A helical minibinder against Anaerobiospirillum YceD

The site on YceD, the large ribosomal RNA subunit accumulation protein from Anaerobiospirillum, posed a problem of mixed chemistry. Greasy side chains lay among charged ones, beside loops with exposed backbone groups. Covering nonpolar surface is usually favorable, but a polar group that loses its water needs a new partner, and a binder has to manage both at once.

The target sequence: MPTASVLLPQEIDLDKSIALNSVYKQARLDAALLPRLAQSCVRLEGDVLADVSFENDLNSMRLIKGHVSADVVLTCQRCGDDYVEHLELDFVLTPDLERAKAYHLEHKYEFIDDDGSGKIDLYNLIEDSLILEIPSFPKHPEDSPECAVAGNSWSYGEVEEDEGSNPFAALASLKGKLGDADK

The starting binder, 66 residues long: NKKKEKKRIRLRRIIRRLKKKLNKVQRELRKQKGNGKKRMKKFLMKEKIRLMKMLQEAKKELKKVS

Structure prediction before any mutation:
């Protein structure tokens, strides 16, 4: 049976989702909330999709497990043609830093802050992770027939550098809120 | 305080990944000496600048939660 596409909410009630063992399957991320990712590629191809589950583990650690997939169009630096790069990543998040430390498991988890509101926002984390997953030297897969001949082109002309936008600008705006809270 | 520590851990990991990517781009730039691959050199210079800006911003954020 076909299943209607579900949008991943920007605000998720963490403890309620844990208590219900909530699951999002193939949830679509709102592209309007991923502007830094859009700036990091030629374009997004289709939807960014996430499987997200909420649970307590056997150590009473609150876990948010995710699998994210995205197709992004990049320019192959070998031949110069655009191609689709498939990105996939997994994460395991927990707010429970002290419990992770007690079990010596800090390195196995990423940490998220529910900062007393009880709400979490997965969008920035997913966007950061996808941006970091984009290869810094994109090229077609090794045996791609579309890229059978490396197109080396060079000219004696000048090359100007463009200044791109900073895809981590959201970190700067977040600092303002945190700075006020610490006071 | 625990909020700041979680953010420090996340930022340090982002910085580590950015440094690794930047080092890789710098190595590729050294391989592109001479006239052989002008388009590739232009791309790598843009990528280097982009990664340096991202790294600088992440370091600024880390100082604020130190």
């Amino acid at each position: 049976m076909p299943t209607a596409s579900v949008l991943l909410p920007q605000e998720i009630d963490l403890d309620k989702s844990i208590a219900l063992n909530s699951v999002y399957k193939q949830a679509r991320l709102d592209a309007a909330l991923l502007p830094r990712l859009a700036q990091s590629c030629v374009r997004l191809e289709g939807d960014v999709l996430a499987d997200v589950s909420f649970e307590n583990d056997l150590n009473s650690m609150r876990l948010i497990k995710g699998h994210v997939s995205a197709d992004v169009v990049l320019t192959c630096q070998r031949c110069g043609d655009d191609y689709v790069e498939h990105l996939e990543l997994d994460f395991v998040l927990t707010p429970d830093l002290e419990r992770a430390k007690a079990y010596h498991l800090e390195h196995k988890y990423e940490f998220i802050d529910d900062d007393g509101s009880g709400k979490i926002d997965l969008y920035n984390l997913i966007e950061d992770s996808l941006i970091l997953e984009i290869p810094s030297f994109p090229k077609h897969p090794e045996d791609s027939p579309e890229c059978a001949v490396a197109g080396n082109s060079w000219s004696y002309g000048e090359v100007e550098e463009d200044e791109g936008s900073n895809p981590f600008a959201a970190l700067a705006s977040l600092k303002g809120k945190l700075g006020d809270a610490d006071k | 305080n625990k909020k700041k520590e979680k953010k420090r851990i996340r930022l340090r990991r982002i910085i580590r990944r950015l440094k690794k990517k930047l080092n890789k781009v710098q190595r590729e730039l050294r391989k592109q000496k001479g006239n052989g691959k002008k388009r590739m050199k232009k791309f790598l210079m843009k990528e280097k600048i982009r990664l340096m800006k991202m790294l600088q911003e992440a370091k600024k954020e880390l100082k604020k939660v130190s």

Every structure and outcome here came from computation, and no affinity was measured.

The binder began as two helices rich in lysine and arginine. Along its first helix, K6 and I9 lay against the target's L97 and F111, while I14, R17, L18 and K21 gathered around the target's L132. From its second helix, F43 reached the target's Q77 and P138. A script made each candidate by applying several swaps to the best design so far, called the current lead. Swaps always refer to the binder, as does any residue not marked as the target's.

Predicted affinity following K7R+K46Q+R50M turned out higher. R50 had only grazed the target's S40 and I131, whereas M50 settled against the target's R36, Q39 and I131. A flexible, uncharged methionine plausibly suited a spot between an arginine and an isoleucine better than another positive charge did. Q46 brushed the target's Q39, and position 7 made no lasting contact either way. The binder also shifted, bringing I14 against the target's D128 and breaking the salt bridge from R17 to the target's E133. No single swap could take the credit, and all three were carried forward as the current lead.

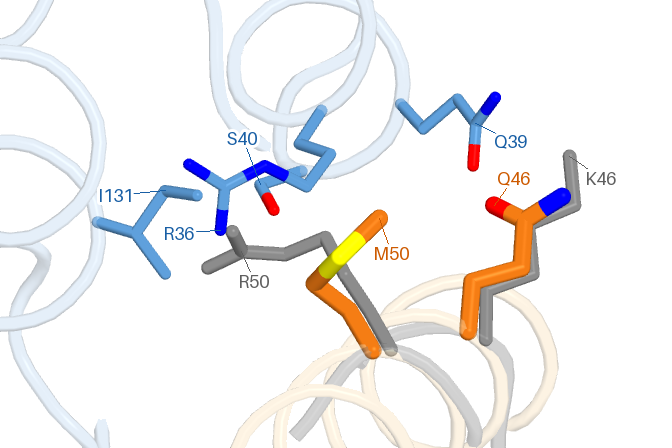
R50M and K46Q are shown near the target's R36, Q39, S40 and I131, with old side chains gray, new ones orange and target residues blue. The close-ups each come from a single predicted structure, whose polar contacts are dashed; only those that persist from model to model count as bonds in the text.

With E28A+M54L, the candidate was predicted to come out far behind the current lead. M54 had rested on the target's D128 and I131, but L54 only skimmed the target's S40 and I131, perhaps because branched leucine lacked methionine's reach. Position 28 still touched the target's F137 as alanine. The binder moved, V25 lost its contact with the target's S136, and both swaps were dropped.

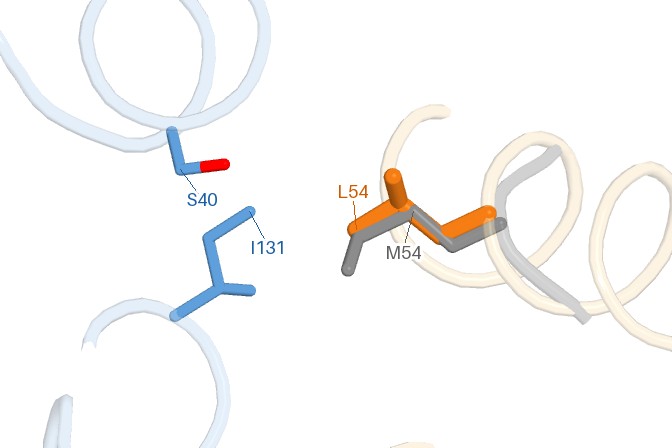
M54L is shown beside the target's S40 and I131.

In the presence of R10W+M54D, modelled binding appeared greatly diminished. The candidate could not be placed reliably, so there were no new contacts to read. In the current lead, M54 lay on the target's D128 and I131, where an aspartate would probably meet both a like charge and a greasy surface. A bulky tryptophan in place of R10, which had lightly touched the target's F111, could also have contributed.

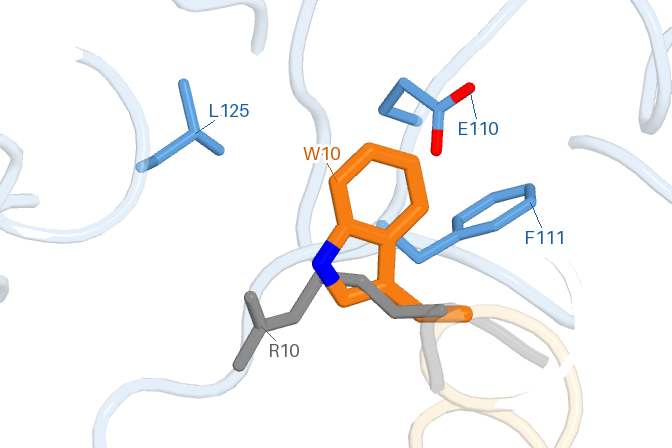
R10W is laid onto the earlier pose, near the target's E110, F111 and L125.

Given I9V+K24V+F43H, the model expected much weaker binding, and it again found no trustworthy placement. All three original residues had made contact: I9 with the target's L97 and F111, K24 with the target's S136, and F43 with the target's C41, L74, T75 and P138. Histidine is smaller and more polar than phenylalanine and seemed a poor match for that largely nonpolar patch, though its effect was not isolated.

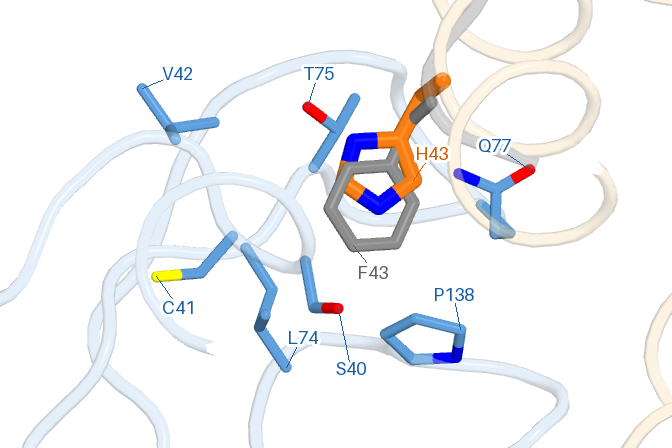
F43H is laid onto the earlier pose, among target residues including C41, V42, L74, T75 and P138.

Against the target, the R13F+K38E candidate performed far worse in the prediction than the current lead. R13 had donated hydrogen bonds to the backbone of the target's E106 and Y109, which a phenyl ring cannot do. The binder adopted a different pose, with F13 against the target's L93, E110 and L125. Position 38 had no stable contact before or after, so the lost hydrogen bonds offered the more direct explanation.

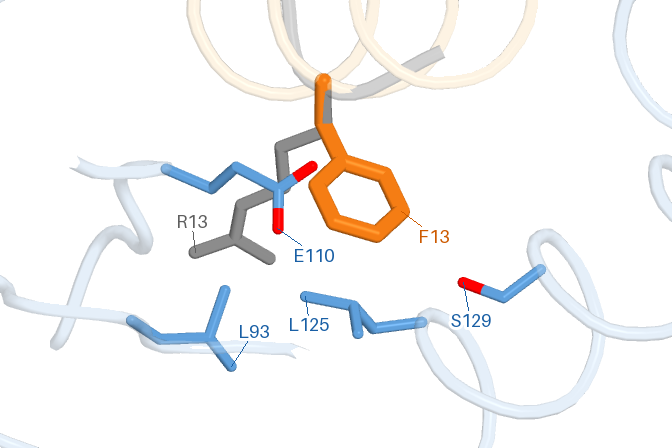
R13F is shown with the target's L93, E110, L125 and S129.

The calculations indicated that R10F+K21L+K37N strongly disfavored complex formation. K21 had done two jobs, lying along the target's L132 and hydrogen bonding to the backbone of the target's L132 and I134. Leucine kept only the nonpolar contact. N37 lacked the bond that K37 had made to the backbone of the target's C79, and in the altered pose F10 met the target's K177, outside the original site. Losing these backbone bonds may have removed what held the binder in register.

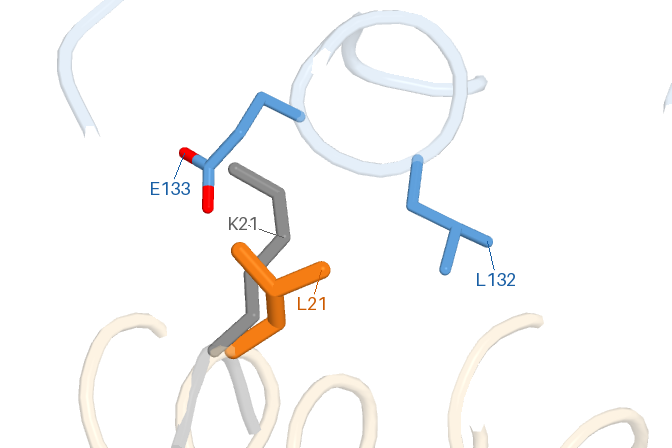
K21L is shown beside the target's L132 and E133.

Computed affinity following E5K+R13E+Q32E turned out much lower. The binder lost the salt bridge from E5 to the target's K101, the backbone bonds made by R13, and the hydrogen bond from Q32 to the target's Q77. It took up another position, with E13 on the target's nonpolar L125 and E32 close to the like charge of the target's E142. Any of these changes could have hurt, although this was the second poor candidate to lack R13.

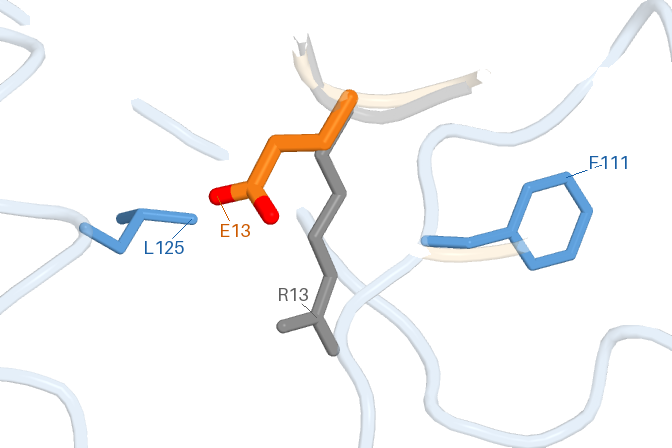
R13E is shown with the target's F111 and L125.

The E5Y+V25L+R39L candidate was predicted to come out about level with the current lead, and it was not adopted. Y5 gave up the salt bridge to the target's K101 but lay against the target's L97 and D113. L25 lost contact with the target's S136, and L39 could not reproduce the arginine's bonds to the target's G80 backbone and D82. The pose was different, and the contacts did not explain why these losses cost so little.

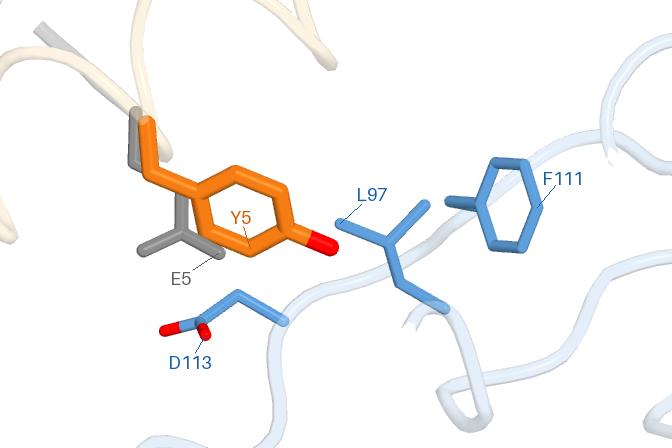
E5Y is shown with the target's L97, F111 and D113.

In the presence of E47S+S66N, predicted binding appeared enhanced. E47 had leaned on the target's S40, while S47 made no persistent contact, and neither did the old or new residue at position 66. The pose shifted. Removing a carboxylate with no charged partner may have let the second helix settle more comfortably, but the contacts alone did not account for the gain. Both swaps were kept, and this candidate became the current lead.

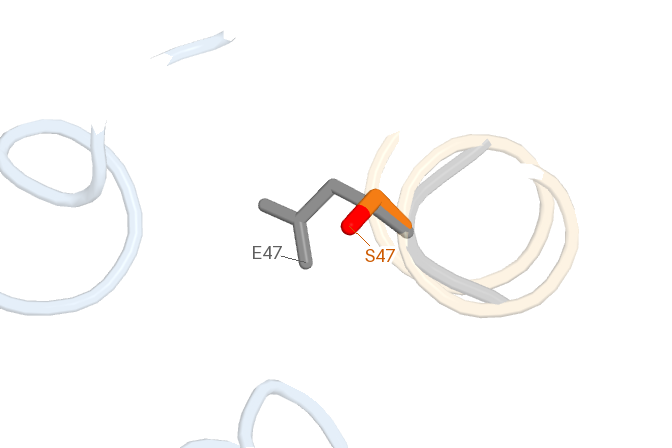
E47S is shown with no target residue near enough to be drawn.

Given K3M+M40E, the model expected sharply diminished binding. M40 had lain against the target's Q77 and G80, with its backbone hydrogen bonded to that glutamine. In a different pose, E40 touched the target's F137 and paired with the target's K139, while position 3 moved from the target's D113 to its D182. A new salt bridge can look attractive, but here it came with the loss of the previous arrangement.

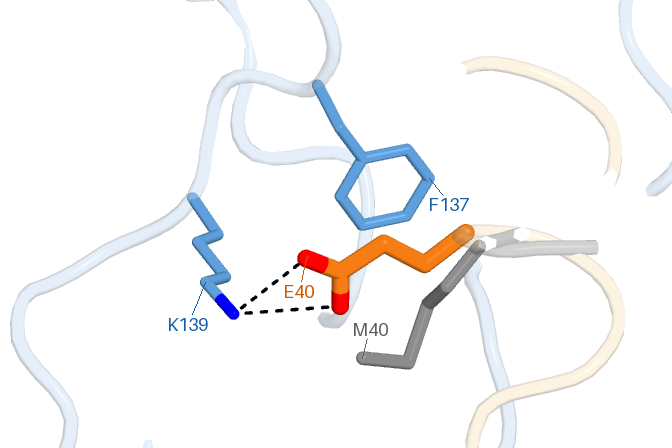
M40E is shown with the target's F137 and K139.

The K2A+R17Q+K31R candidate performed on par with the current lead in the model, and it was not carried forward. A2 lost the salt bridge to the target's E98, Q17 stayed on the target's L132 as arginine had, and position 31 remained out of contact. With a shift in pose, R13 also lost its bond to the backbone of the target's E106. The charges at positions 2 and 17 therefore seemed dispensable, at least in this combination.

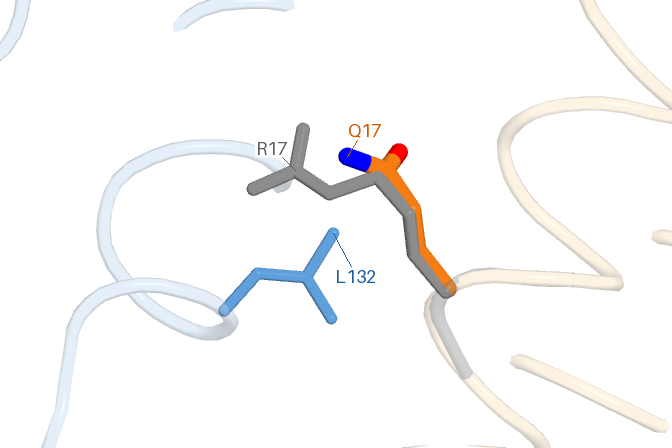
R17Q is shown beside the target's L132.

The calculations indicated that R12E+F43L+L44T weighed heavily against complex formation. F43 had spanned the target's C41, V42, L74, T75 and P138, and of these L43 reached only T75. T44 hydrogen bonded to the target's Q77, where leucine had simply rested, and touched the target's F137. Position 12 stayed clear of the target, and the shifted binder lost the contact between M50 and the target's R36. Since leucine is also greasy, the result suggested that size and shape mattered at position 43.

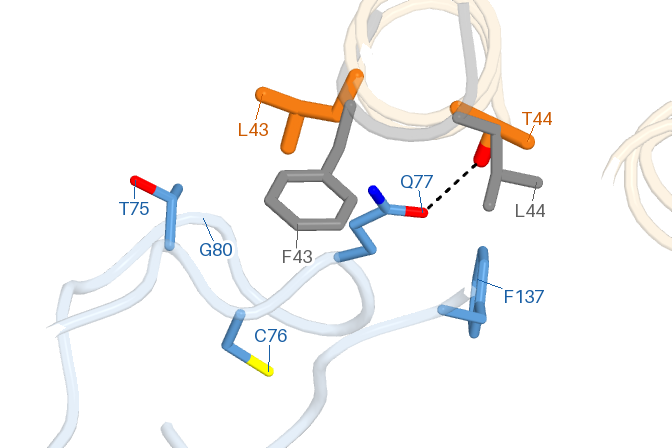
F43L and L44T are shown with the target's T75, C76, Q77, G80 and F137.

Predicted affinity following N35K+R39L+F43G turned out far lower. With no side chain, G43 left the phenylalanine's patch and only grazed the target's Q77 and F137 in a new pose. L39 traded the salt bridge to the target's D82 for contact with the target's Q77 and R78, and position 35 had no lasting partner. R39L had already appeared in a candidate that held level, which made the missing ring the likelier cause.

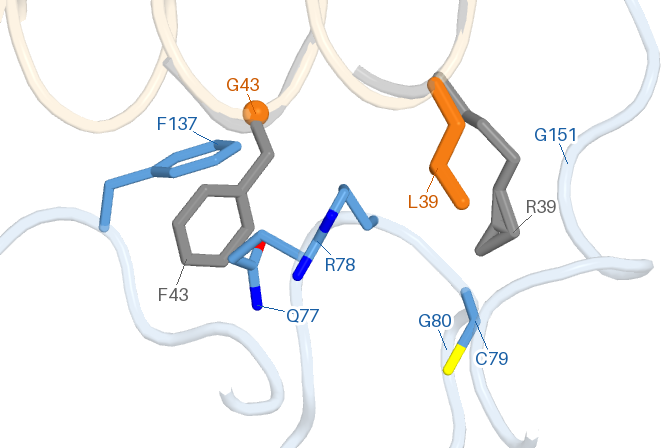
F43G and R39L are shown with target residues including Q77, R78, G80 and F137.

With K21Y+K31M+K59F, the candidate was expected to fall far behind the current lead. Like leucine before it, Y21 stayed on the target's L132 but lost the hydrogen bonds to the backbone of the target's L132 and I134, and the pose changed. Positions 31 and 59 made no stable contact in either form. Their swaps could not be cleared, but the repeated pattern pointed to lysine's amino group as a good partner for those backbone carbonyls.

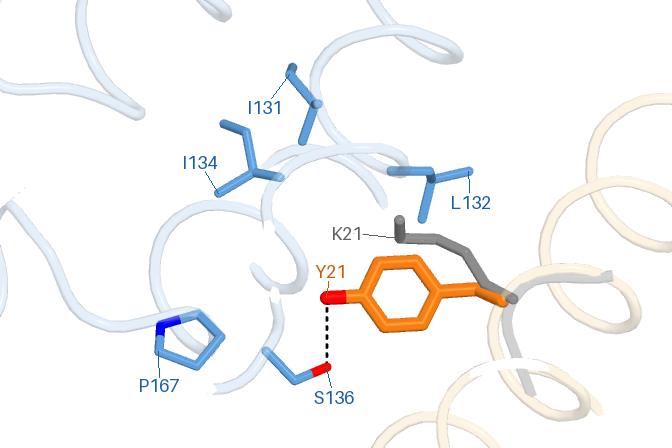
K21Y is shown with target residues including I131, L132, I134 and S136.

In the presence of R27Q+Q32R+L44M, modelled binding appeared essentially unaffected, and the current lead stayed. Q32 had hydrogen bonded to the target's Q77, and R32 bonded to that residue's backbone. M44 lay against the same glutamine, as L44 had, while position 27 remained off the interface. Although the binder shifted, the replacements did roughly the old jobs, which probably explained the tie.

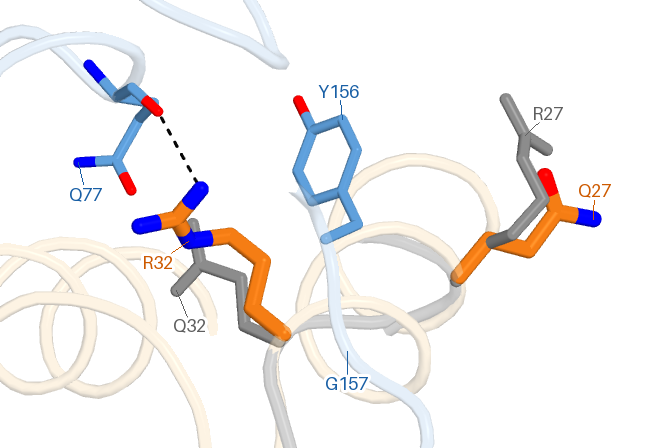
Q32R and R27Q are shown with the target's Q77, Y156 and G157.

Given K31R+L51I, the model expected much poorer binding. L51 had only brushed the target's I131, and in a different pose I51 brushed the target's L171. K31R again made no contact and had been tolerated in an earlier combination, so suspicion fell on L51I. Isoleucine branches close to the backbone and might have disturbed the helix or its packing, but such faint contacts did not explain so large a loss.

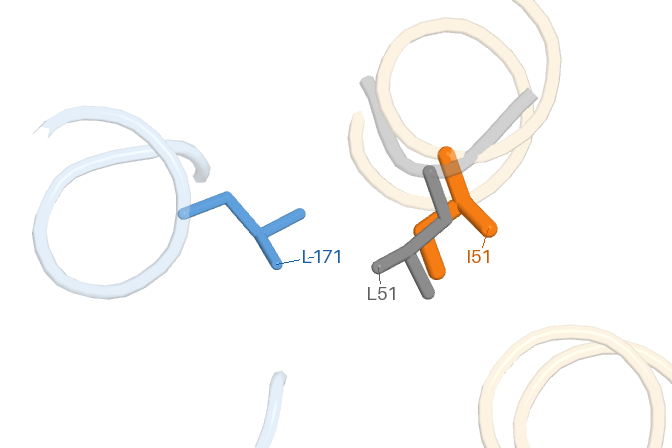
L51I is shown beside the target's L171.

Against the target, the R10M+R39N+K59W candidate was predicted to perform far worse than the current lead. No reliable complex emerged, leaving only the old contacts to consider. R10 had hydrogen bonded to the backbone of the target's F111, R39 had paired with the target's D82, and K59 had no partner. Methionine's side chain could not donate that hydrogen bond. Since the charge at position 39 had once been removed without clear cost, position 10 was a reasonable but unproven suspect.

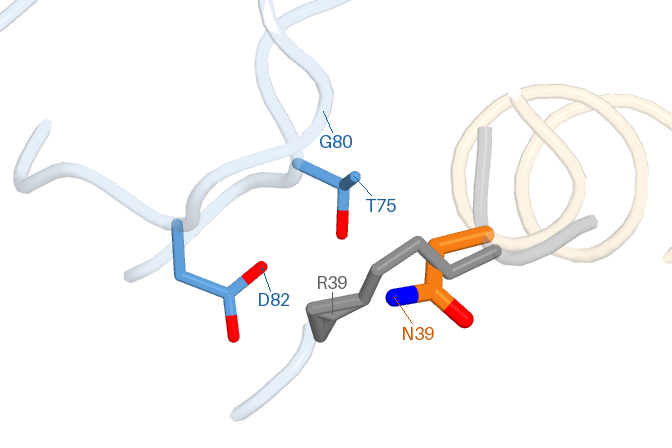
R39N is laid onto the earlier pose, near the target's T75, G80 and D82.

The calculations indicated that K6I+K31A disfavored complex formation, though less severely than the other losing candidates. K6 had combined nonpolar contact with a hydrogen bond to the backbone of the target's P95 and a salt bridge to the target's D113. I6 touched the target's L97, F111, I112 and D113 but made neither polar bond, and R13 lost its bonds to the backbone of the target's E106 and Y109. With position 31 still out of contact, K6I was the more plausible cause.

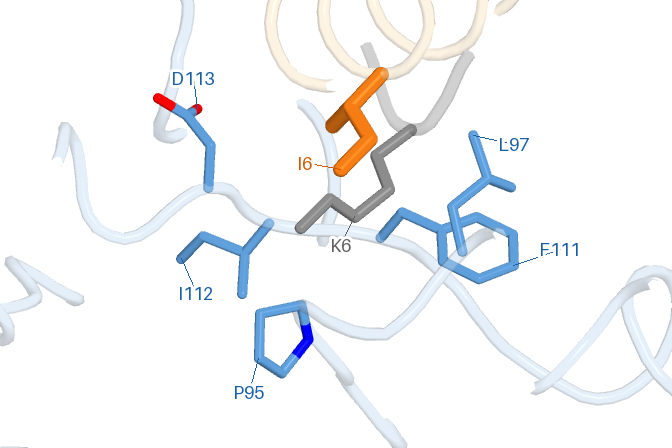
K6I is shown with the target's P95, L97, F111, I112 and D113.

The best design overall carried K7R+K46Q+E47S+R50M+S66N. It was predicted to bind better than the starting binder, and its interface was modelled with confidence.

Its sequence: NKKKEKRRIRLRRIIRRLKKKLNKVQRELRKQKGNGKKRMKKFLMQSKIMLMKMLQEAKKELKKVN

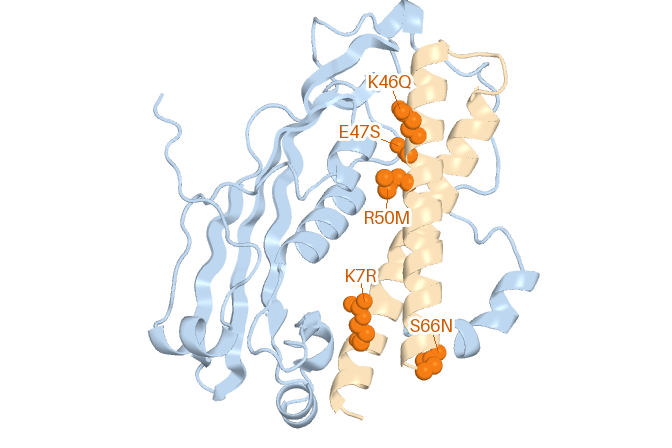
The whole final complex is shown with the target pale blue, the binder pale orange and the side chains that differ from the start as orange spheres.

Because swaps always came in groups, what this target wanted from any one position remained an inference. Along the binder's first helix, the predictions favored long, positively charged hydrogen bond donors facing the target's backbone: K6 at the target's P95, R10 at its F111, R13 at its E106 and Y109, and K21 at its L132 and I134. Between them, nonpolar I9 covered the target's L97 and F111, and I14 and L18, which were never varied, covered the target's L132.

On the second helix, the predictions favored phenylalanine at position 43 for the patch formed by the target's C41, V42, L74, T75 and P138. They also favored flexible methionines at positions 40, 50 and 54, leucine at 51, and possibly a small neutral residue at 47. Positions 2, 17 and 31 seemed more forgiving. The changes to avoid were trading the backbone-binding lysines and arginines for greasy or aromatic side chains, shrinking F43, and placing acids at positions 13, 40 or 54.